# Designing a minibinder for FliS

A lone tryptophan sits on the last helix of the target, the bacterial flagellar protein FliS, in a site that mixes hydrophobic and acidic side chains. All structures here are computed, and every effect on binding is a prediction, with nothing measured.

Target sequence: MSFNPYLKMQVETASPVEHVILLYEKVIVLLKEVDDCISKSDVQGKINAIVKAERIIRVLNDSLDMENGGDIAKNLRDLYEFILHSLVIINAKNDQKLLSDVIYILETLKEGWEGIKNKV

Starting binder, with four helices: MSARERRRRRLRRVLRALENIDEIYEEWEEILREMVRRGELTEEEAEEILREIRELLAAMKKLAKSPRFKRRLREAR

The predicted pose of the binder on its target:
Amino acid sequence: MSFNPYLKMQVETASPVEHVILLYEKVIVLLKEVDDCISKSDVQGKINAIVKAERIIRVLNDSLDMENGGDIAKNLRDLYEFILHSLVIINAKNDQKLLSDVIYILETLKEGWEGIKNKV
Amino acid sequence: MSARERRRRRLRRVLRALENIDEIYEEWEEILREMVRRGELTEEEAEEILREIRELLAAMKKLAKSPRFKRRLREAR
Repeated sequence: MSFNPYLKMQVETASPVEHVILLYEKVIVLLKEVDDCISKSDVQGKINAIVKAERIIRVLNDSLDMENGGDIAKNLRDLYEFILHSLVIINAKNDQKLLSDVIYILETLKEGWEGIKNKV
Repeated sequence: MSARERRRRRLRRVLRALENIDEIYEEWEEILREMVRRGELTEEEAEEILREIRELLAAMKKLAKSPRFKRRLREAR
């Protein structure tokens, strides 16, 4: 039996921005895993990683404050919906070029969130 | 509607949304300036909100300028 105090402590102490960054990091790791699975012809690993990535993107999308976030929230929703649609295509066609574009979107957005947290 | 056409429509919507970034910043700047004028925010609070908005909009602007998006739109046509 194991206990992971970092996961529990991190959830309990994370600010909203820190929580978003952690979700982005997890998605990016999962999508890099999808890329590796495609290269190795590991179909089950690919599907498992895509399903997990889709769930996290849906959480991010559902958590947007559309009433108070204005056009920024609308832009984020459009980007997340593009990503969700792209994951269907990536899964069906093993489209690694589209996958690299999705990763680029998430890494670039993550830079914005990190700028907010770090007051750079 | 085909899968290709659905992808093209989604990409166009994303690119259109990203084209208005400078206008979005100006609108928030005016909203926050008015809130400061009404006493609903301090100037310091408004500037911190604007800094956060600038960080997200800068990331979105980087995406909008990327050849990756422009190439995808052409391929989706």

Each round edits the parent sequence, meaning the best binder so far.

## The F82 patch and the W113 surface

What is the predicted effect of R7N/R10L on binding? Positive, and strongly so. Both arginines, on binder helix 1, originally contact the target's H85. The new N7 hydrogen bonds to target S86, and both new side chains rest against target F82. Shorter, uncharged residues may fit this aromatic patch better, though neither edit is tested alone. Both enter the parent sequence.

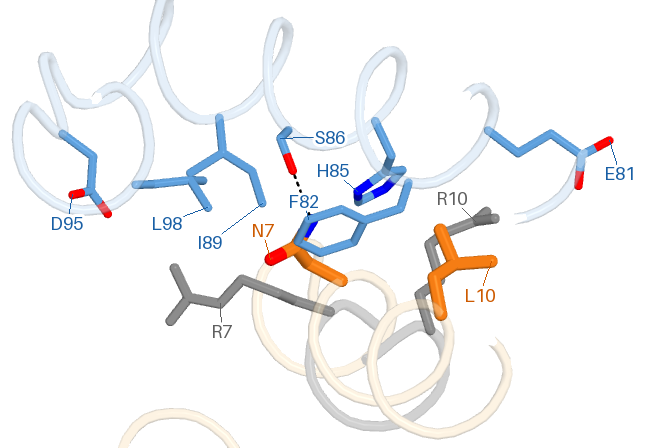
R7N/R10L is shown near target F82, H85, S86 and I89, with old side chains gray, new ones orange and target residues blue. These views use one predicted model apiece and draw its polar contacts as dashes; the text follows the consensus of the predictions, so the two can differ.

Is any binding benefit predicted from I31V/L56F? None; it is a large liability. Binder position 31 has no steady target contact either way. On helix 3, F56 keeps leucine's contacts with target G112, W113 and I116 and adds I72 and L76, but binder I53 loses target I72. The ring may crowd its neighbours. The parent sequence stands.

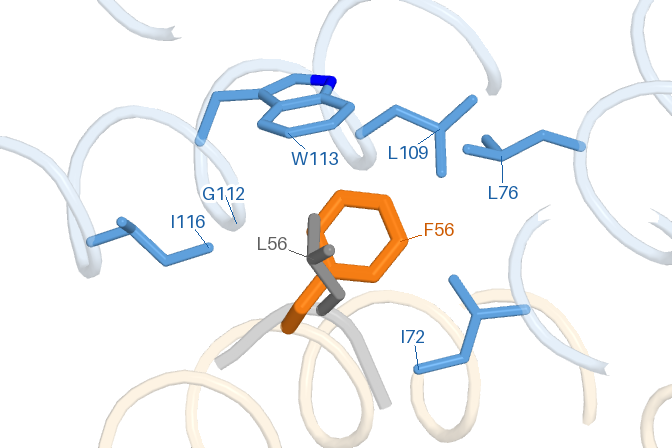
L56F is shown among target I72, L76, W113 and I116.

True or false: L18M/F69L is predicted to cost the binder some binding? False; it gains. On helix 1, M18 keeps target N75 and also reaches L79, perhaps because methionine is longer and more flexible. On helix 4, L69 meets target D101, Y104 and I105, just as phenylalanine does. The credit cannot be divided, and both edits are carried forward.

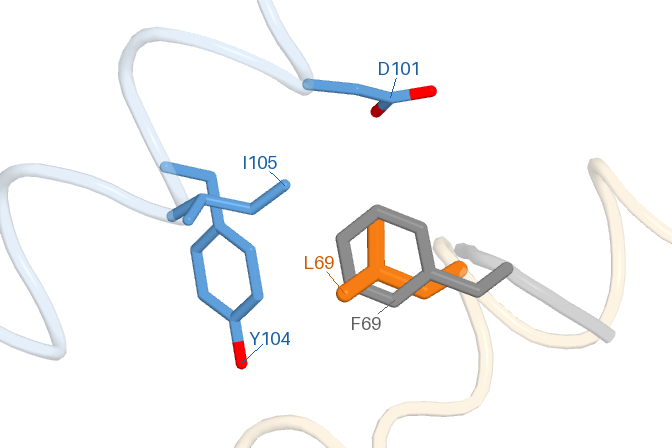
F69L is shown beside target D101, Y104 and I105.

How does L11Q/V14M affect predicted binding? Negatively. Binder M14 reaches target F82 and I105, while binder M18 loses target L79. Q11 still touches target F82, but a polar amide probably suits that ring less than leucine does. The pair is dropped.

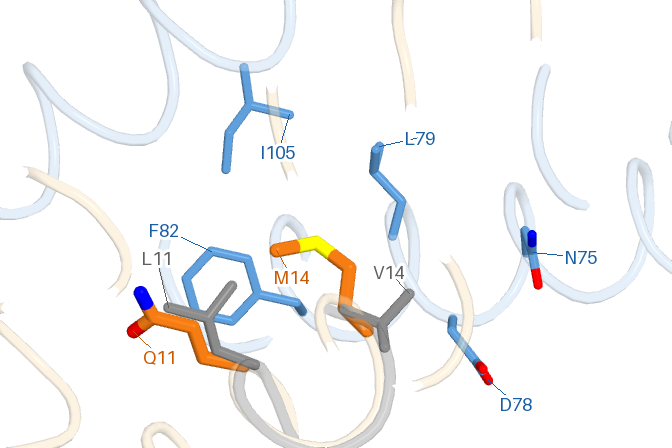
L11Q/V14M is shown with target D78, L79, F82 and I105.

Does E27R/L56I bring any expected binding benefit? No benefit, no harm. On binder helix 2, R27 turns a like-charge encounter with target D71 into a salt bridge. Binder I56 holds target G112, W113 and I116 but loses F3 and P5, which leucine contacts in the current parent sequence. Gain and loss may cancel, and neither edit is kept.

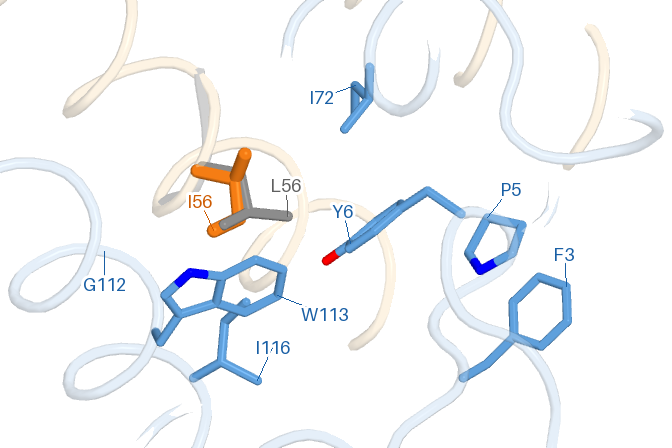
L56I is shown among target F3, P5, W113 and I116.

## The target's chain ends and the face opposite helix 1

True or false: E55L/S66W weakens modelled binding? True, by a wide margin. Binder L55 still lies against target G115 and I116, and the loop residue W66 adds target D101 to its contact with Y104. Nearby, binder R51 loses its hydrogen bond to the backbone of target I116. The bulky tryptophan may shift how helix 3 sits. The parent sequence stays.

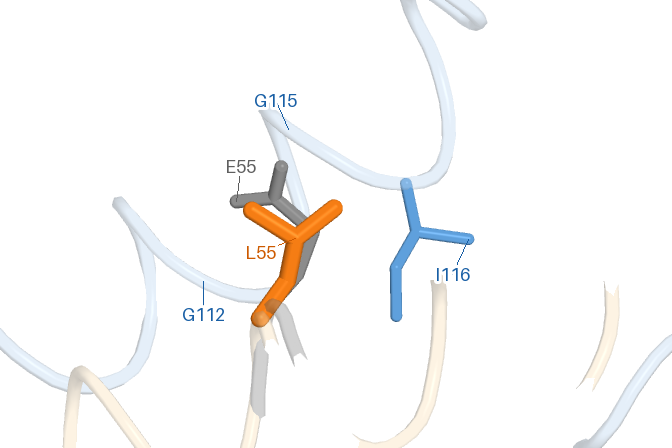
E55L is shown beside target G112, G115 and I116.

What is the computed effect of L11F/A17L on binding? Sharply negative, so both edits are discarded. Binder F11 meets target F82 as leucine does, and L17 only grazes target N75 and D78. Helix 4 loses contact with target I105 and L98, but these small changes do not readily explain so large a drop.

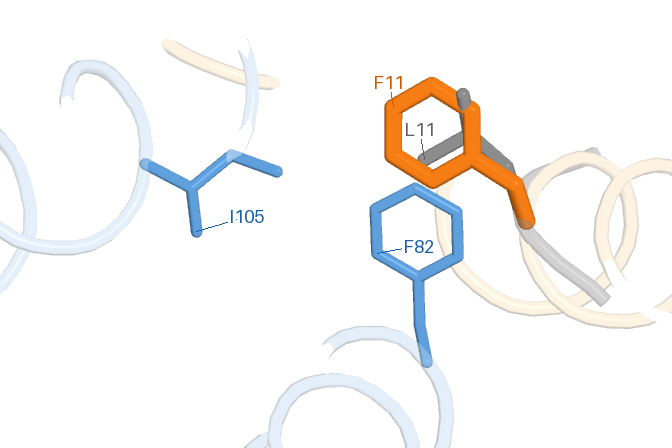
L11F is shown with target F82 and I105.

Is there any predicted binding benefit from R51D/E52Y? None; it is a serious liability. Binder R51 hydrogen bonds to the backbone of target G115 and I116, whereas D51 merely brushes K119. Binder E52 hydrogen bonds to target S2 and the backbone of F3, whereas Y52 lies against F3, N4 and I116 without those bonds. Losing polar anchors at both ends of the target chain is a plausible cause. Neither edit stays.

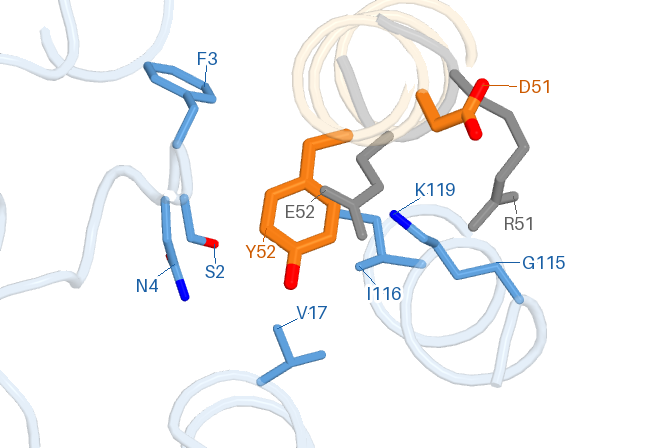
R51D/E52Y is shown near target S2, F3, G115, I116 and K119.

True or false: L10R/W28F costs some predicted binding? True, binding is lost, and the pair is set aside. Binder R10 adds target H85 but puts a charge back beside F82. On helix 2, the smaller F28 keeps target F3 and trades G69 for I72, which binder I24 no longer touches. Either edit could be responsible.

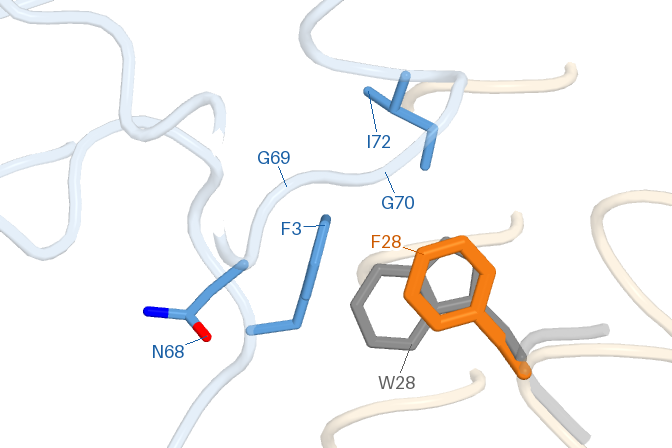
W28F is shown with target F3, G69 and I72.

What does L10F/L11E do to expected binding? Harm, and a great deal of it. Binder F10 keeps target E81 and F82 and adds H85. E11 stays against target F82, where partly burying a carboxylate is probably costly. Binder R4 also loses its salt bridge to target D95. The parent sequence is unchanged.

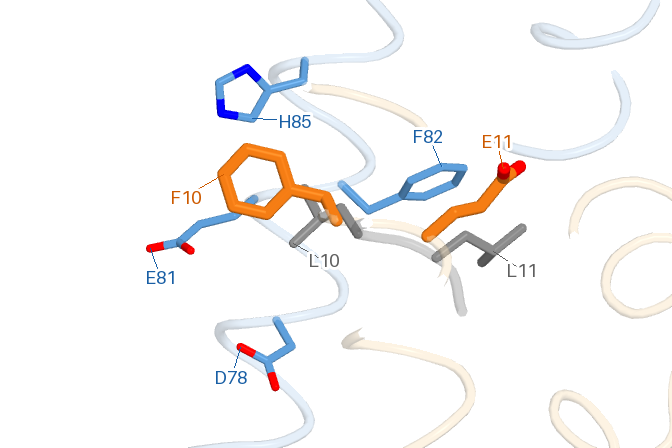
L10F/L11E is shown beside target E81, F82 and H85.

Does N7L/L56W offer any modelled binding benefit? None; it is a major liability and is not kept. The binder cannot be placed reliably, so its new contacts are unknown. Leucine cannot make binder N7's side-chain hydrogen bond to target S86, and tryptophan, like phenylalanine earlier, may be too bulky beside target W113.

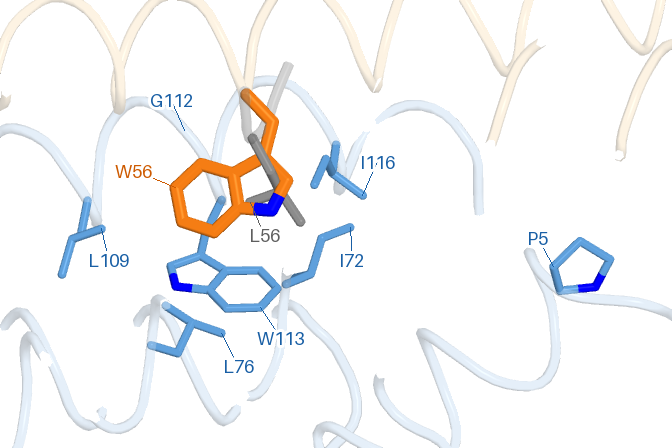
L56W is shown with target P5, I72, W113 and I116.

True or false: R4L/E52L lowers computed binding? True, and greatly. Binder L4 keeps target I89 but gives up the salt bridge to D95. L52 keeps target I116 but loses the hydrogen bonds to S2 and F3, as tyrosine does. These positions appear to need their polar groups, and the parent sequence retains them.

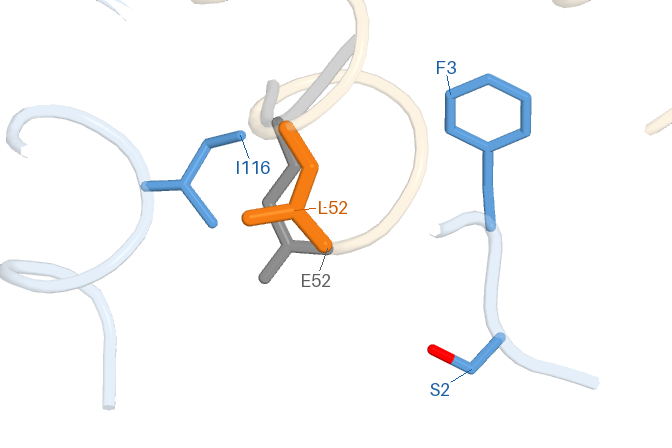
E52L is shown near target S2, F3 and I116.

## Around target T108 and S86

What is the predicted effect of M18H/A59L on binding? Strongly negative, and the pair is dropped. No dependable binding geometry emerges. In the parent sequence, binder M18 lies against target N75 and L79, and A59 against target T108. Histidine may be too polar for the first spot, or leucine too large for the second.

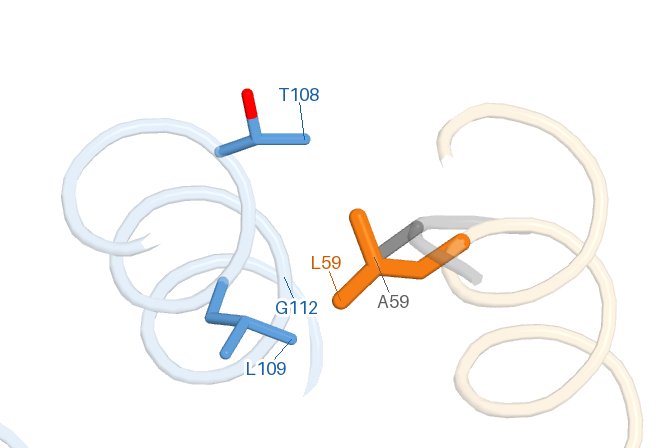
A59L is shown beside target T108, L109 and G112.

Is any binding benefit expected from N7L/I24V? None; it is a heavy liability. Binder L7 spreads onto target H85 and L98 but lacks the hydrogen bond to S86, while the shorter V24 loses target I72. Wider nonpolar contact apparently does not make up for those losses. Neither edit is adopted.

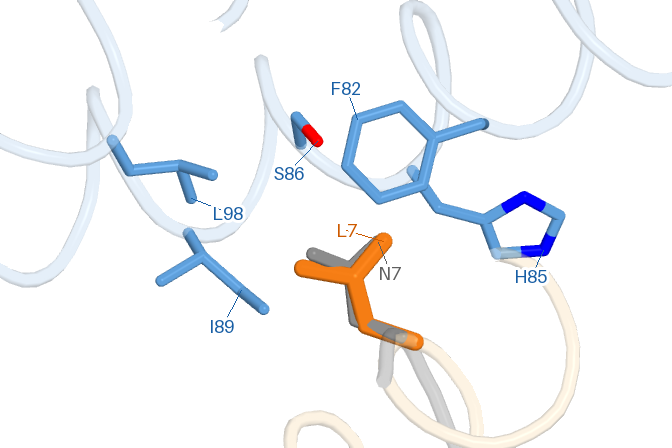
N7L is shown among target F82, H85, S86, I89 and L98.

True or false: W28M/L63V sacrifices predicted binding? True, much is lost. Binder M28 only skims target F3 and leaves G69. V63 keeps target I105 and T108 but no longer reaches Y104 or L109, and binder L56 slips off target F3, G112 and I116. Smaller side chains probably leave the interface underfilled. The parent sequence holds.

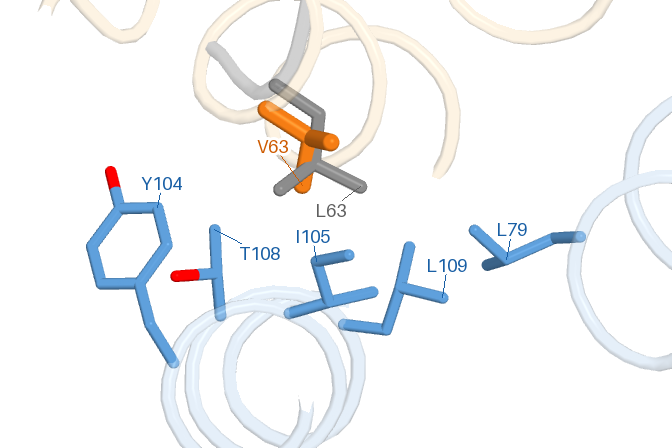
L63V is shown with target Y104, I105, T108 and L109.

What is the modelled effect of L63N/R68T on binding? Negative, and severely, with no trustworthy placement of the binder. Asparagine brings a polar group to a largely hydrophobic contact. Threonine cannot form binder R68's salt bridge with target D101 and is probably too short for its hydrogen bonds to S100. Both edits are discarded.

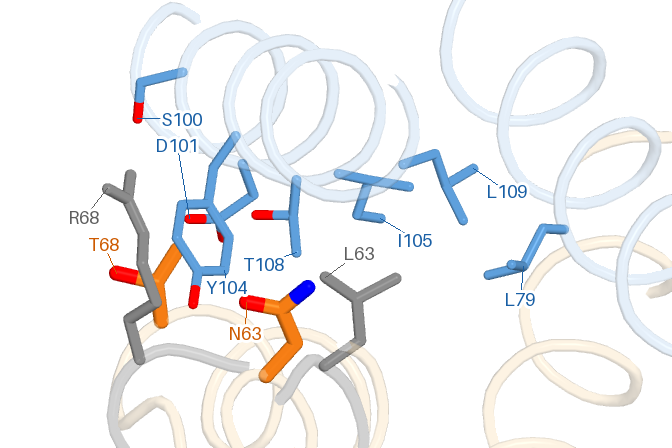
L63N/R68T is laid onto the earlier design's pose, near target S100, D101, Y104 and L109.

## The whole interface

The best design carries R7N/R10L/L18M/F69L. Its interface is modelled with confidence, and it is predicted to bind far better than the start.

Final sequence: MSARERNRRLLRRVLRAMENIDEIYEEWEEILREMVRRGELTEEEAEEILREIRELLAAMKKLAKSPRLKRRLREAR

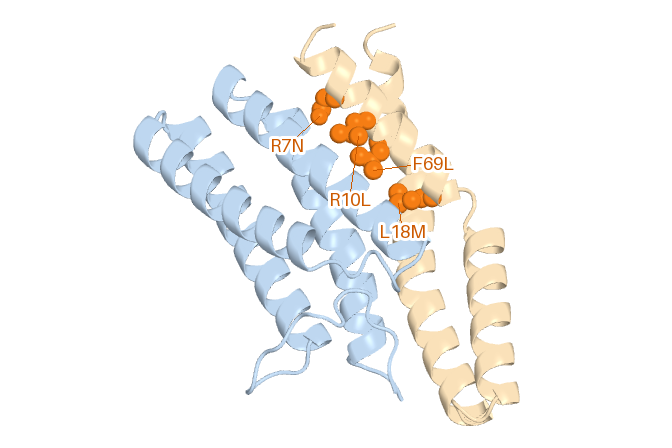
The final complex is shown with the target pale blue, the binder pale orange and side chains that differ from the start as orange spheres.

What does FliS want from a binder? Because the edits come in pairs, preferences at single positions are inferences. On binder helix 1, the predictions favor a small hydrogen-bonding residue, N7, facing target S86, leucines at 10 and 11 against target F82, and a flexible M18 reaching target L79. Elsewhere they favor medium aliphatic side chains: binder L56 by target W113, and L63 and L69 by target Y104 and I105. Binder W28 supplies a large ring against target F3, while A59 stays small opposite target T108.

Around this core, the predictions favor keeping binder R51 and E52 for hydrogen bonds to the target's chain ends, and binder R4 and R68 for salt bridges to target D95 and D101. They disfavor aromatic bulk at binder position 56, polar or aromatic replacements at 11, smaller or polar residues at 63, and trading a hydrogen bond or salt bridge for nonpolar contact.